# Shaping a nanobody against a ribonuclease P protein

The target is the protein component of ribonuclease P, the enzyme that trims precursor tRNAs, from an unclassified Elusimicrobiota bacterium. Its site combines a hydrophobic patch with many basic side chains.

Target sequence: MAPDAGAVRYTFSYDERLHRDRDFQHVFKKGRKLVHPALFIYVYRRPEGGEARRLGLVTSRKVGSAVKRNRLKRRLREIFRLNKHNLAPGIDIIFVLRSAAVSLDYRQLSEIVMGLFAKAGAVL

Starting nanobody: EVQLVESGGGLVQAGGFLRLSCELRGSDFFGIPMAWFRQAPGKEREFVAGMDPFGETEEFVKGRFTISRDNAKSTVYLQMSSLKPEDTAIYFCARPKNYDLDYDESAYAYWGRGTQVTVSS

The target's patch comprises Phe24, Phe28, Phe40, Tyr42, Val58 and Val96, with Asp21 nearby, and its basic residues include Arg61, Lys62, Arg69 and Lys73. Numbering is sequential along each chain and follows no antibody scheme. All structures and outcomes are computed, and none is confirmed by experiment. Each round alters the template, the best design so far.

## 1. Tyr99 to Arg

The binder's Tyr99, in CDR3, hydrogen-bonds to target Asp21 and rests against Phe24, Phe28 and Val58. In predicted binding, the Arg variant falls far below the template. It cannot be placed reliably, probably because a charged group suits this largely hydrophobic pocket poorly.

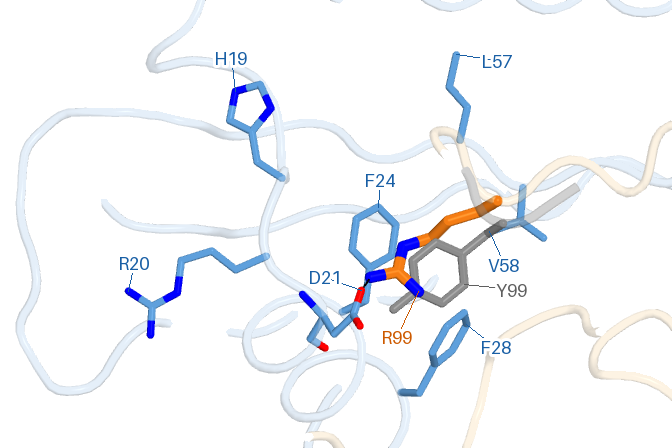
Tyr99 to Arg, with the old side chain gray, the new one orange, and target residues including Asp21, Phe24 and Phe28 blue. Here and below, any dashes link polar atoms that lie close in one sampled model; a bond that most other predictions lack is treated as absent in the text.

## 2. Arg95 to Tyr

Arg95 in CDR3 forms a salt bridge with target Asp21. Checked in silico, Tyr here looks like a large downgrade. No dependable pose emerges, which suggests that the charge pair helps anchor the loop.

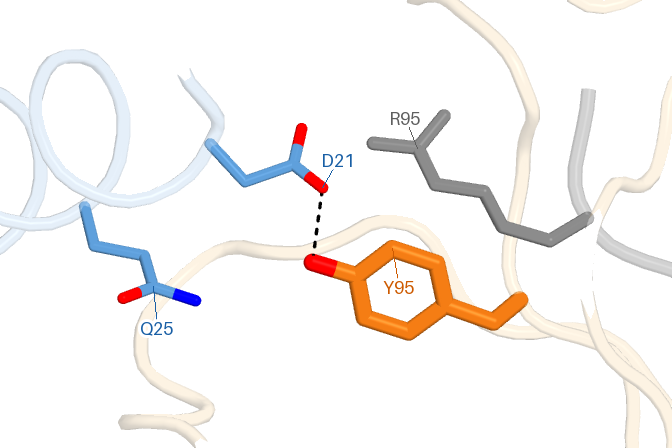
Arg95 to Tyr, with target Asp21 and Gln25.

## 3. Glu58 to Val

Glu58 in CDR2 only grazes target Arg61 and Lys62. For this binder, the swap to Val is predicted to be about neutral, and the template stays. The valine still brushes Arg61, so little appears to be gained or lost.

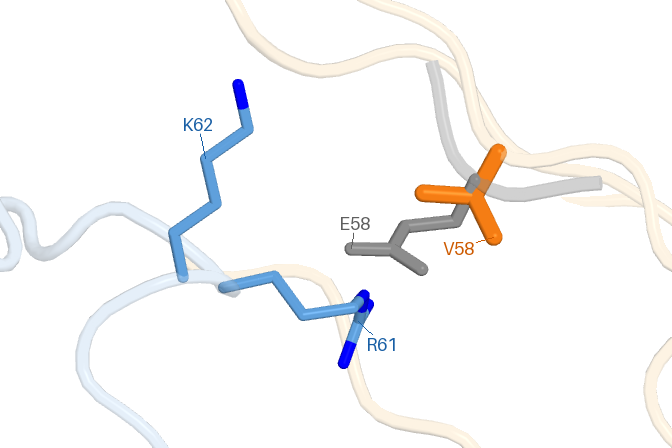
Glu58 to Val, with target Arg61 and Lys62.

## 4. Asp102 to Gln

Asp102 in CDR3 makes a salt bridge to target Arg69. The sequence containing Gln is expected to bind far more loosely. Its placement is uncertain, plausibly because a neutral amide cannot replace the charge.

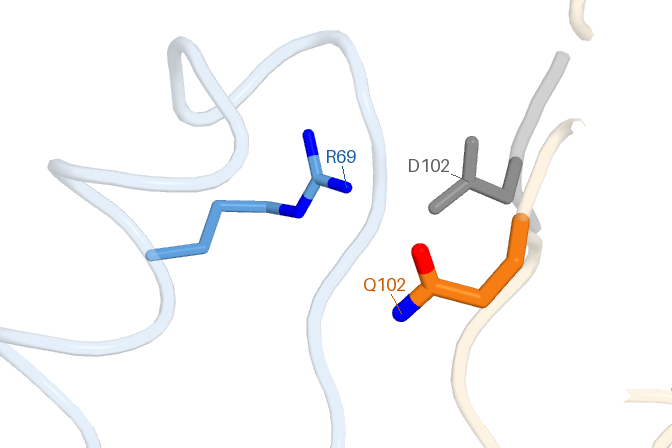
Asp102 to Gln, with target Arg69.

## 5. Phe54 to Leu and Tyr99 to Phe

Phe54 in CDR2 lies against target Phe28, Tyr42 and Val96, while binder Tyr99 occupies the pocket beside target Asp21. The double variant's predicted binding far outperforms the template's, and it becomes the new template.

Leu54 meets target Phe40 and Tyr42, and Phe99 touches target Asp21, Phe24 and Phe28 without the hydrogen bond. Binder Leu101 gains a backbone-to-backbone hydrogen bond with target Arg61. The smaller side chains may let the loops settle better, but neither swap can be credited alone.

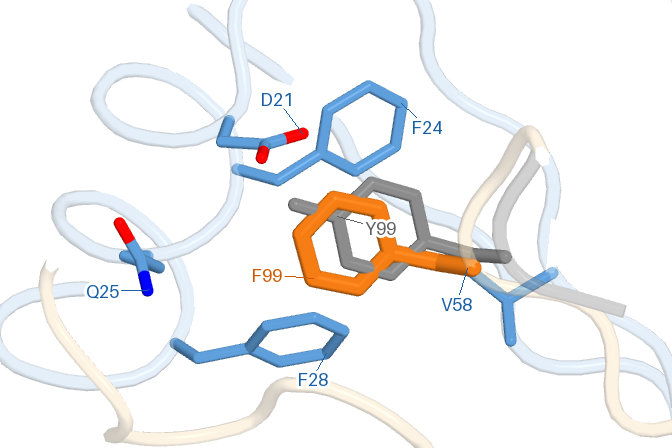
Tyr99 to Phe, with target Asp21, Phe24 and Phe28.

## 6. Asp100 to Ser and Tyr103 to Trp

In CDR3, Asp100 hydrogen-bonds to the backbone and side chain of target Thr59 and pairs with Lys73. Binder Tyr103 leans on target Arg61. In silico, these swaps look like a large downgrade. Trp103 keeps its contact, but Ser100 loses the salt bridge and the side-chain bond to Thr59, the likelier source of harm.

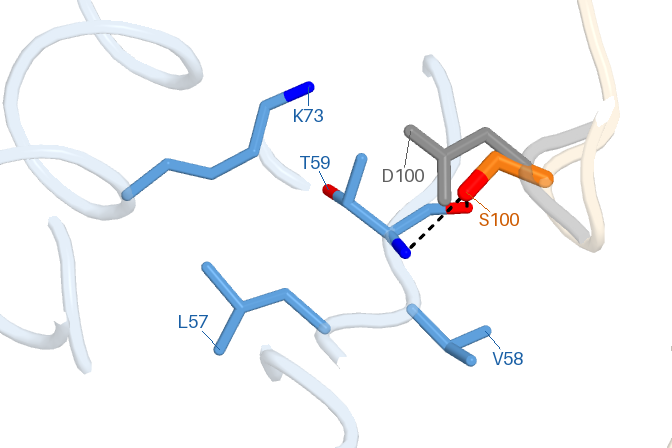
Asp100 to Ser, with target Thr59 and Lys73.

## 7. Phe29 to Tyr

Phe29 in CDR1 scarcely reaches target Gln25. For this binder, Tyr is predicted to hinder binding. The new ring makes the same faint contact, so the contacts do not explain the decline.

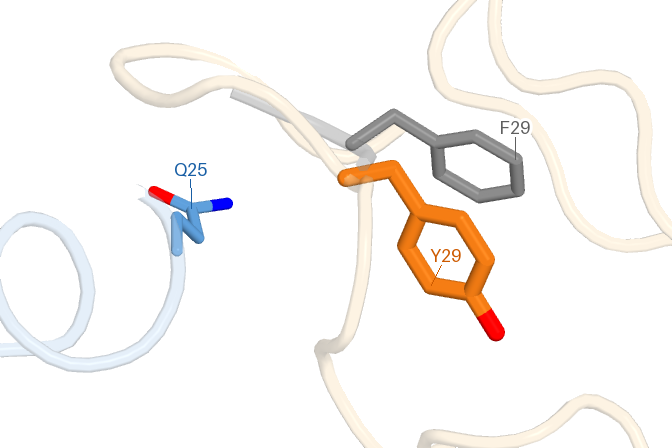
Phe29 to Tyr, with target Gln25.

## 8. Glu58 to Lys

In the present template, binder Glu58 lies against target Lys62 and forms a salt bridge with it. The sequence containing Lys is computed to bind far more loosely.

Lys58 only skims target Arg61. Binder Leu101 and Tyr103 lose their hold on that residue, and Leu54 leaves target Tyr42, although new polar contacts form elsewhere. Since Val is tolerated in the earlier template, repulsion from the basic surface may matter more than the missing acid.

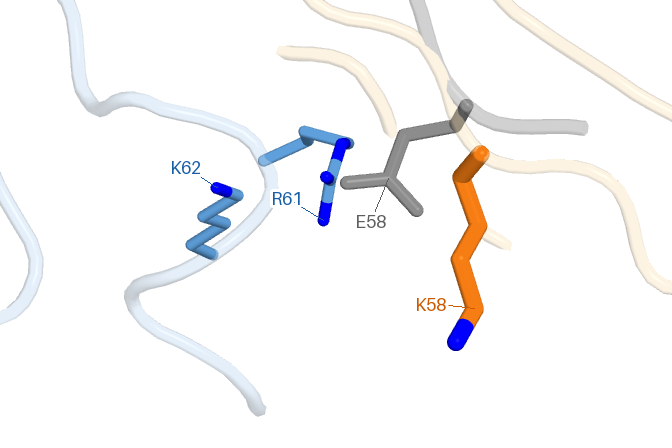
Glu58 to Lys, with target Arg61 and Lys62.

## 9. Leu54 to Tyr and Asp100 to Thr

Binder Leu54 touches target Phe40 and Tyr42, and Asp100 holds target Thr59 and Lys73. This variant greatly underperforms the template in modelled binding. No trustworthy pose results; added bulk at 54, lost charge at 100, or both could be responsible.

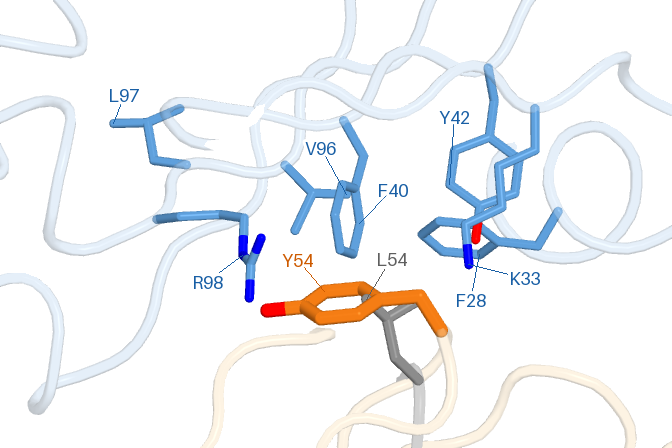
Leu54 to Tyr, with target Phe40, Tyr42 and Val96.

## 10. Asp28 to Val and Phe29 to Tyr

Asp28 in CDR1 rests on target Gln25, makes a backbone hydrogen bond to it, and pairs with target Lys29. Binder Phe29 grazes Gln25. Checked computationally, the pair looks like a large downgrade.

Of these contacts only the backbone bond survives, and binder Phe99 loses target Phe28. Tyr29 is already unfavorable alone, so the share due to Val28 is uncertain.

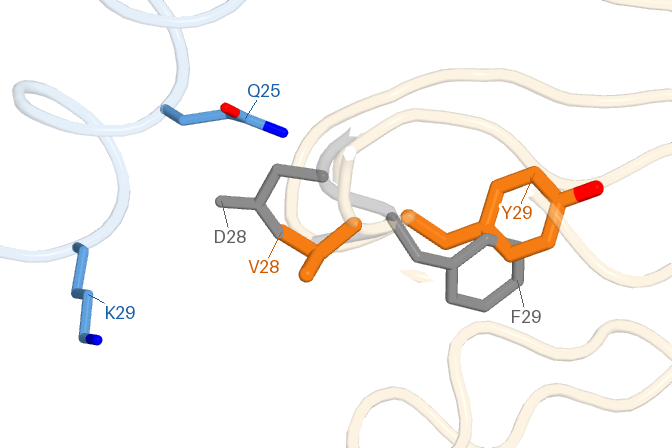
Asp28 to Val and Phe29 to Tyr, with target Gln25 and Lys29.

## 11. Phe99 to Leu and Leu101 to Pro

Binder Phe99 sits against target Asp21, Phe24 and Phe28, and the backbone of Leu101 bonds to that of target Arg61. Together, the swaps are predicted to hinder binding severely. The pose is unresolved. Leucine may fill the pocket less well, while proline lacks an amide hydrogen and could distort the loop.

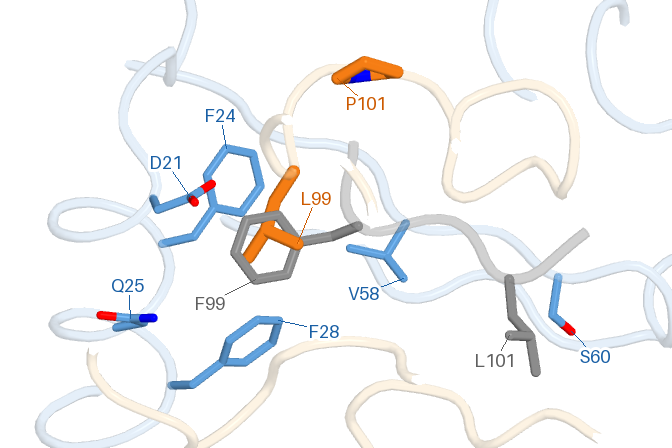
Phe99 to Leu and Leu101 to Pro, with target Phe24, Phe28 and Ser60.

## 12. Thr57 to Asp and Leu101 to Ser

Thr57 in CDR2 brushes target Lys62, and binder Leu101 supplies the backbone bond to target Arg61. The sequence with both swaps is expected to bind much more loosely.

The binder shifts. Asp57 has no lasting contact, Ser101 loses the backbone bond, and Pro53, Leu54 and Asp100 each give up a contact. New interactions with target Ser60, Arg61 and Lys62 apparently do not compensate.

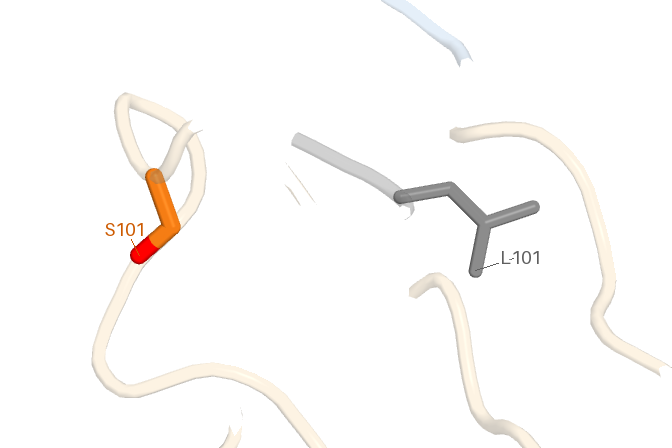
Leu101 to Ser, with the old binder laid onto the new pose and no target residue near enough to draw.

## 13. Asp100 to Tyr and Tyr103 to Trp

Binder Asp100 engages target Thr59 and Lys73, while Tyr103 lies on target Arg61. The variant's predicted binding falls far short of the template's. It has no reliable placement. Trading a small acid for a bulky ring is a plausible cause, though Trp103 is not tested alone.

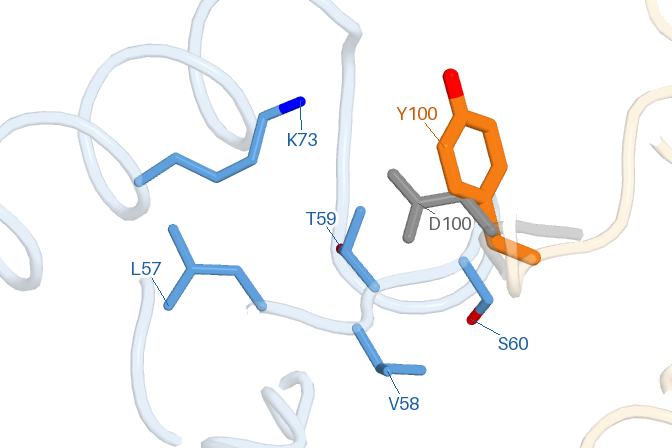
Asp100 to Tyr, with target Thr59 and Lys73.

## 14. Gly31 to Ala

Gly31 in CDR1 makes no consistent contact with the target. Checked in silico, Ala looks like an upgrade, and it joins the template. Its methyl group reaches target Phe28, probably extending the hydrophobic contact and perhaps stiffening the loop.

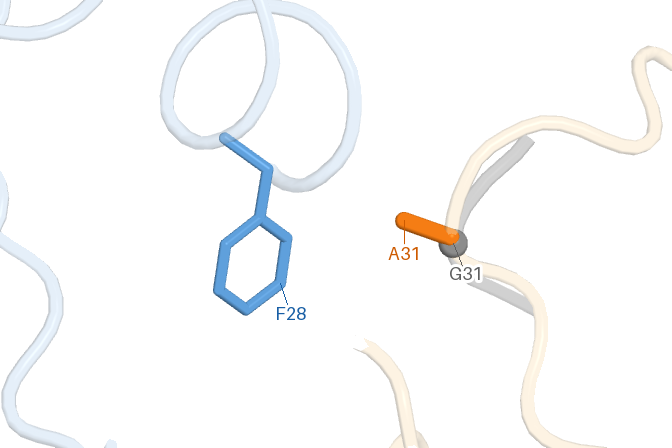
Gly31 to Ala, with target Phe28.

## 15. Asp100 to Ala

Binder Asp100 bonds to the backbone of target Thr59 and pairs with Lys73. For this binder, Ala is predicted to hinder binding greatly. It merely grazes Thr59, and binder Asp102 also loses its bridge to target Arg69. This single swap suggests that Asp100 both grips the target and positions its neighbor.

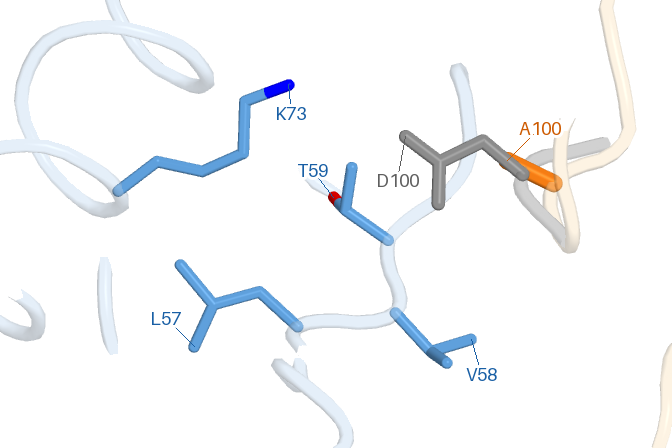
Asp100 to Ala, with target Thr59 and Lys73.

## 16. Pro53 to Val

Pro53 in CDR2 contacts target Phe28 and Val58. The sequence containing Val is predicted to bind more tightly and becomes the template. Val53 keeps both contacts and adds target Val96, while Leu54 gains target Arg98 and Phe99 gains target Gln25. The branched side chain seems to cover the patch more fully.

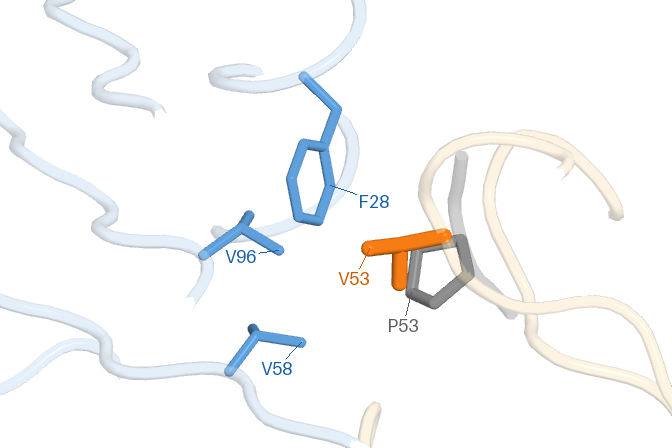
Pro53 to Val, with target Phe28, Val58 and Val96.

## 17. Leu54 to Gly

Binder Leu54 now lies against target Phe40, Val96 and Arg98. The Gly variant's computed binding underperforms the template's by a wide margin. Glycine keeps none of these contacts, likely leaving this part of the patch uncovered.

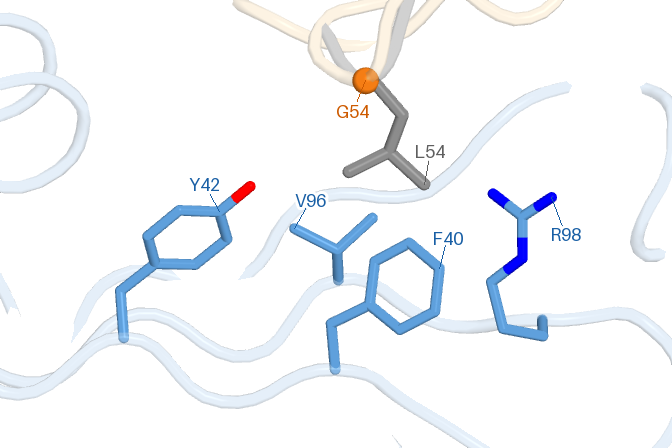
Leu54 to Gly, with target Phe40, Val96 and Arg98.

## 18. Ala31 to Val and Phe99 to Glu

Binder Ala31 touches target Phe28, and Phe99 nestles among target Asp21, Phe24, Gln25, Phe28 and Val58. In silico, the swaps look like a large downgrade. No credible pose is found. Burying an acid beside Asp21 is probably costly, although Val31 may also crowd Phe28.

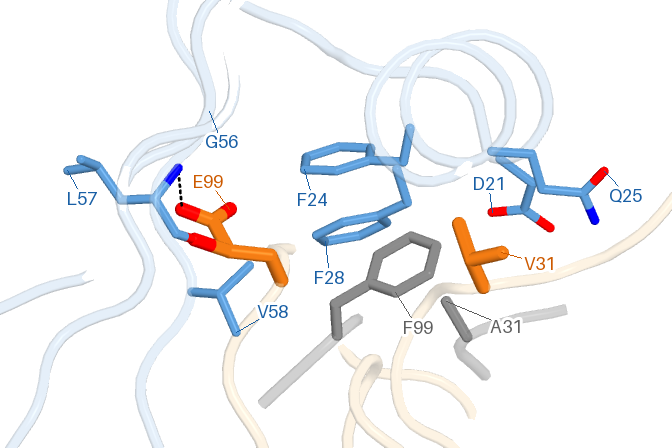
Ala31 to Val and Phe99 to Glu, with target Asp21, Phe24 and Phe28.

## What the target asks of a binder

The best design carries Ala31, Val53, Leu54 and Phe99, and its predicted binding is far better than that of the starting nanobody.

Final sequence: EVQLVESGGGLVQAGGFLRLSCELRGSDFFAIPMAWFRQAPGKEREFVAGMDVLGETEEFVKGRFTISRDNAKSTVYLQMSSLKPEDTAIYFCARPKNFDLDYDESAYAYWGRGTQVTVSS

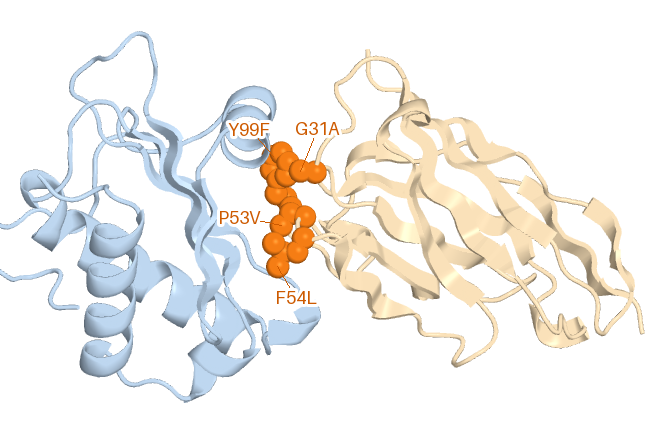
The final complex, with the target pale blue, the binder pale orange, and side chains that differ from the start as orange spheres.

The predictions favor nonpolar binder side chains fitted to the hydrophobic patch: Phe at 99 against target Phe24 and Phe28, Ala at 31 on Phe28, and Val at 53 with Leu at 54 across target Val58, Val96 and Phe40.

Around the patch they favor complementary charges, pairing binder Arg95, Asp100 and Asp102 with target Asp21, Lys73 and Arg69, respectively. The favored pose also keeps hydrogen bonds from binder Asp100 and Leu101 to the target backbone at Thr59 and Arg61.

They disfavor a charge at binder position 99, Lys at 58, Gly at 54, Tyr at 29, and neutral replacements at 95, 100 or 102. Pro and Ser at 101 also warrant caution, though that evidence comes only from paired swaps.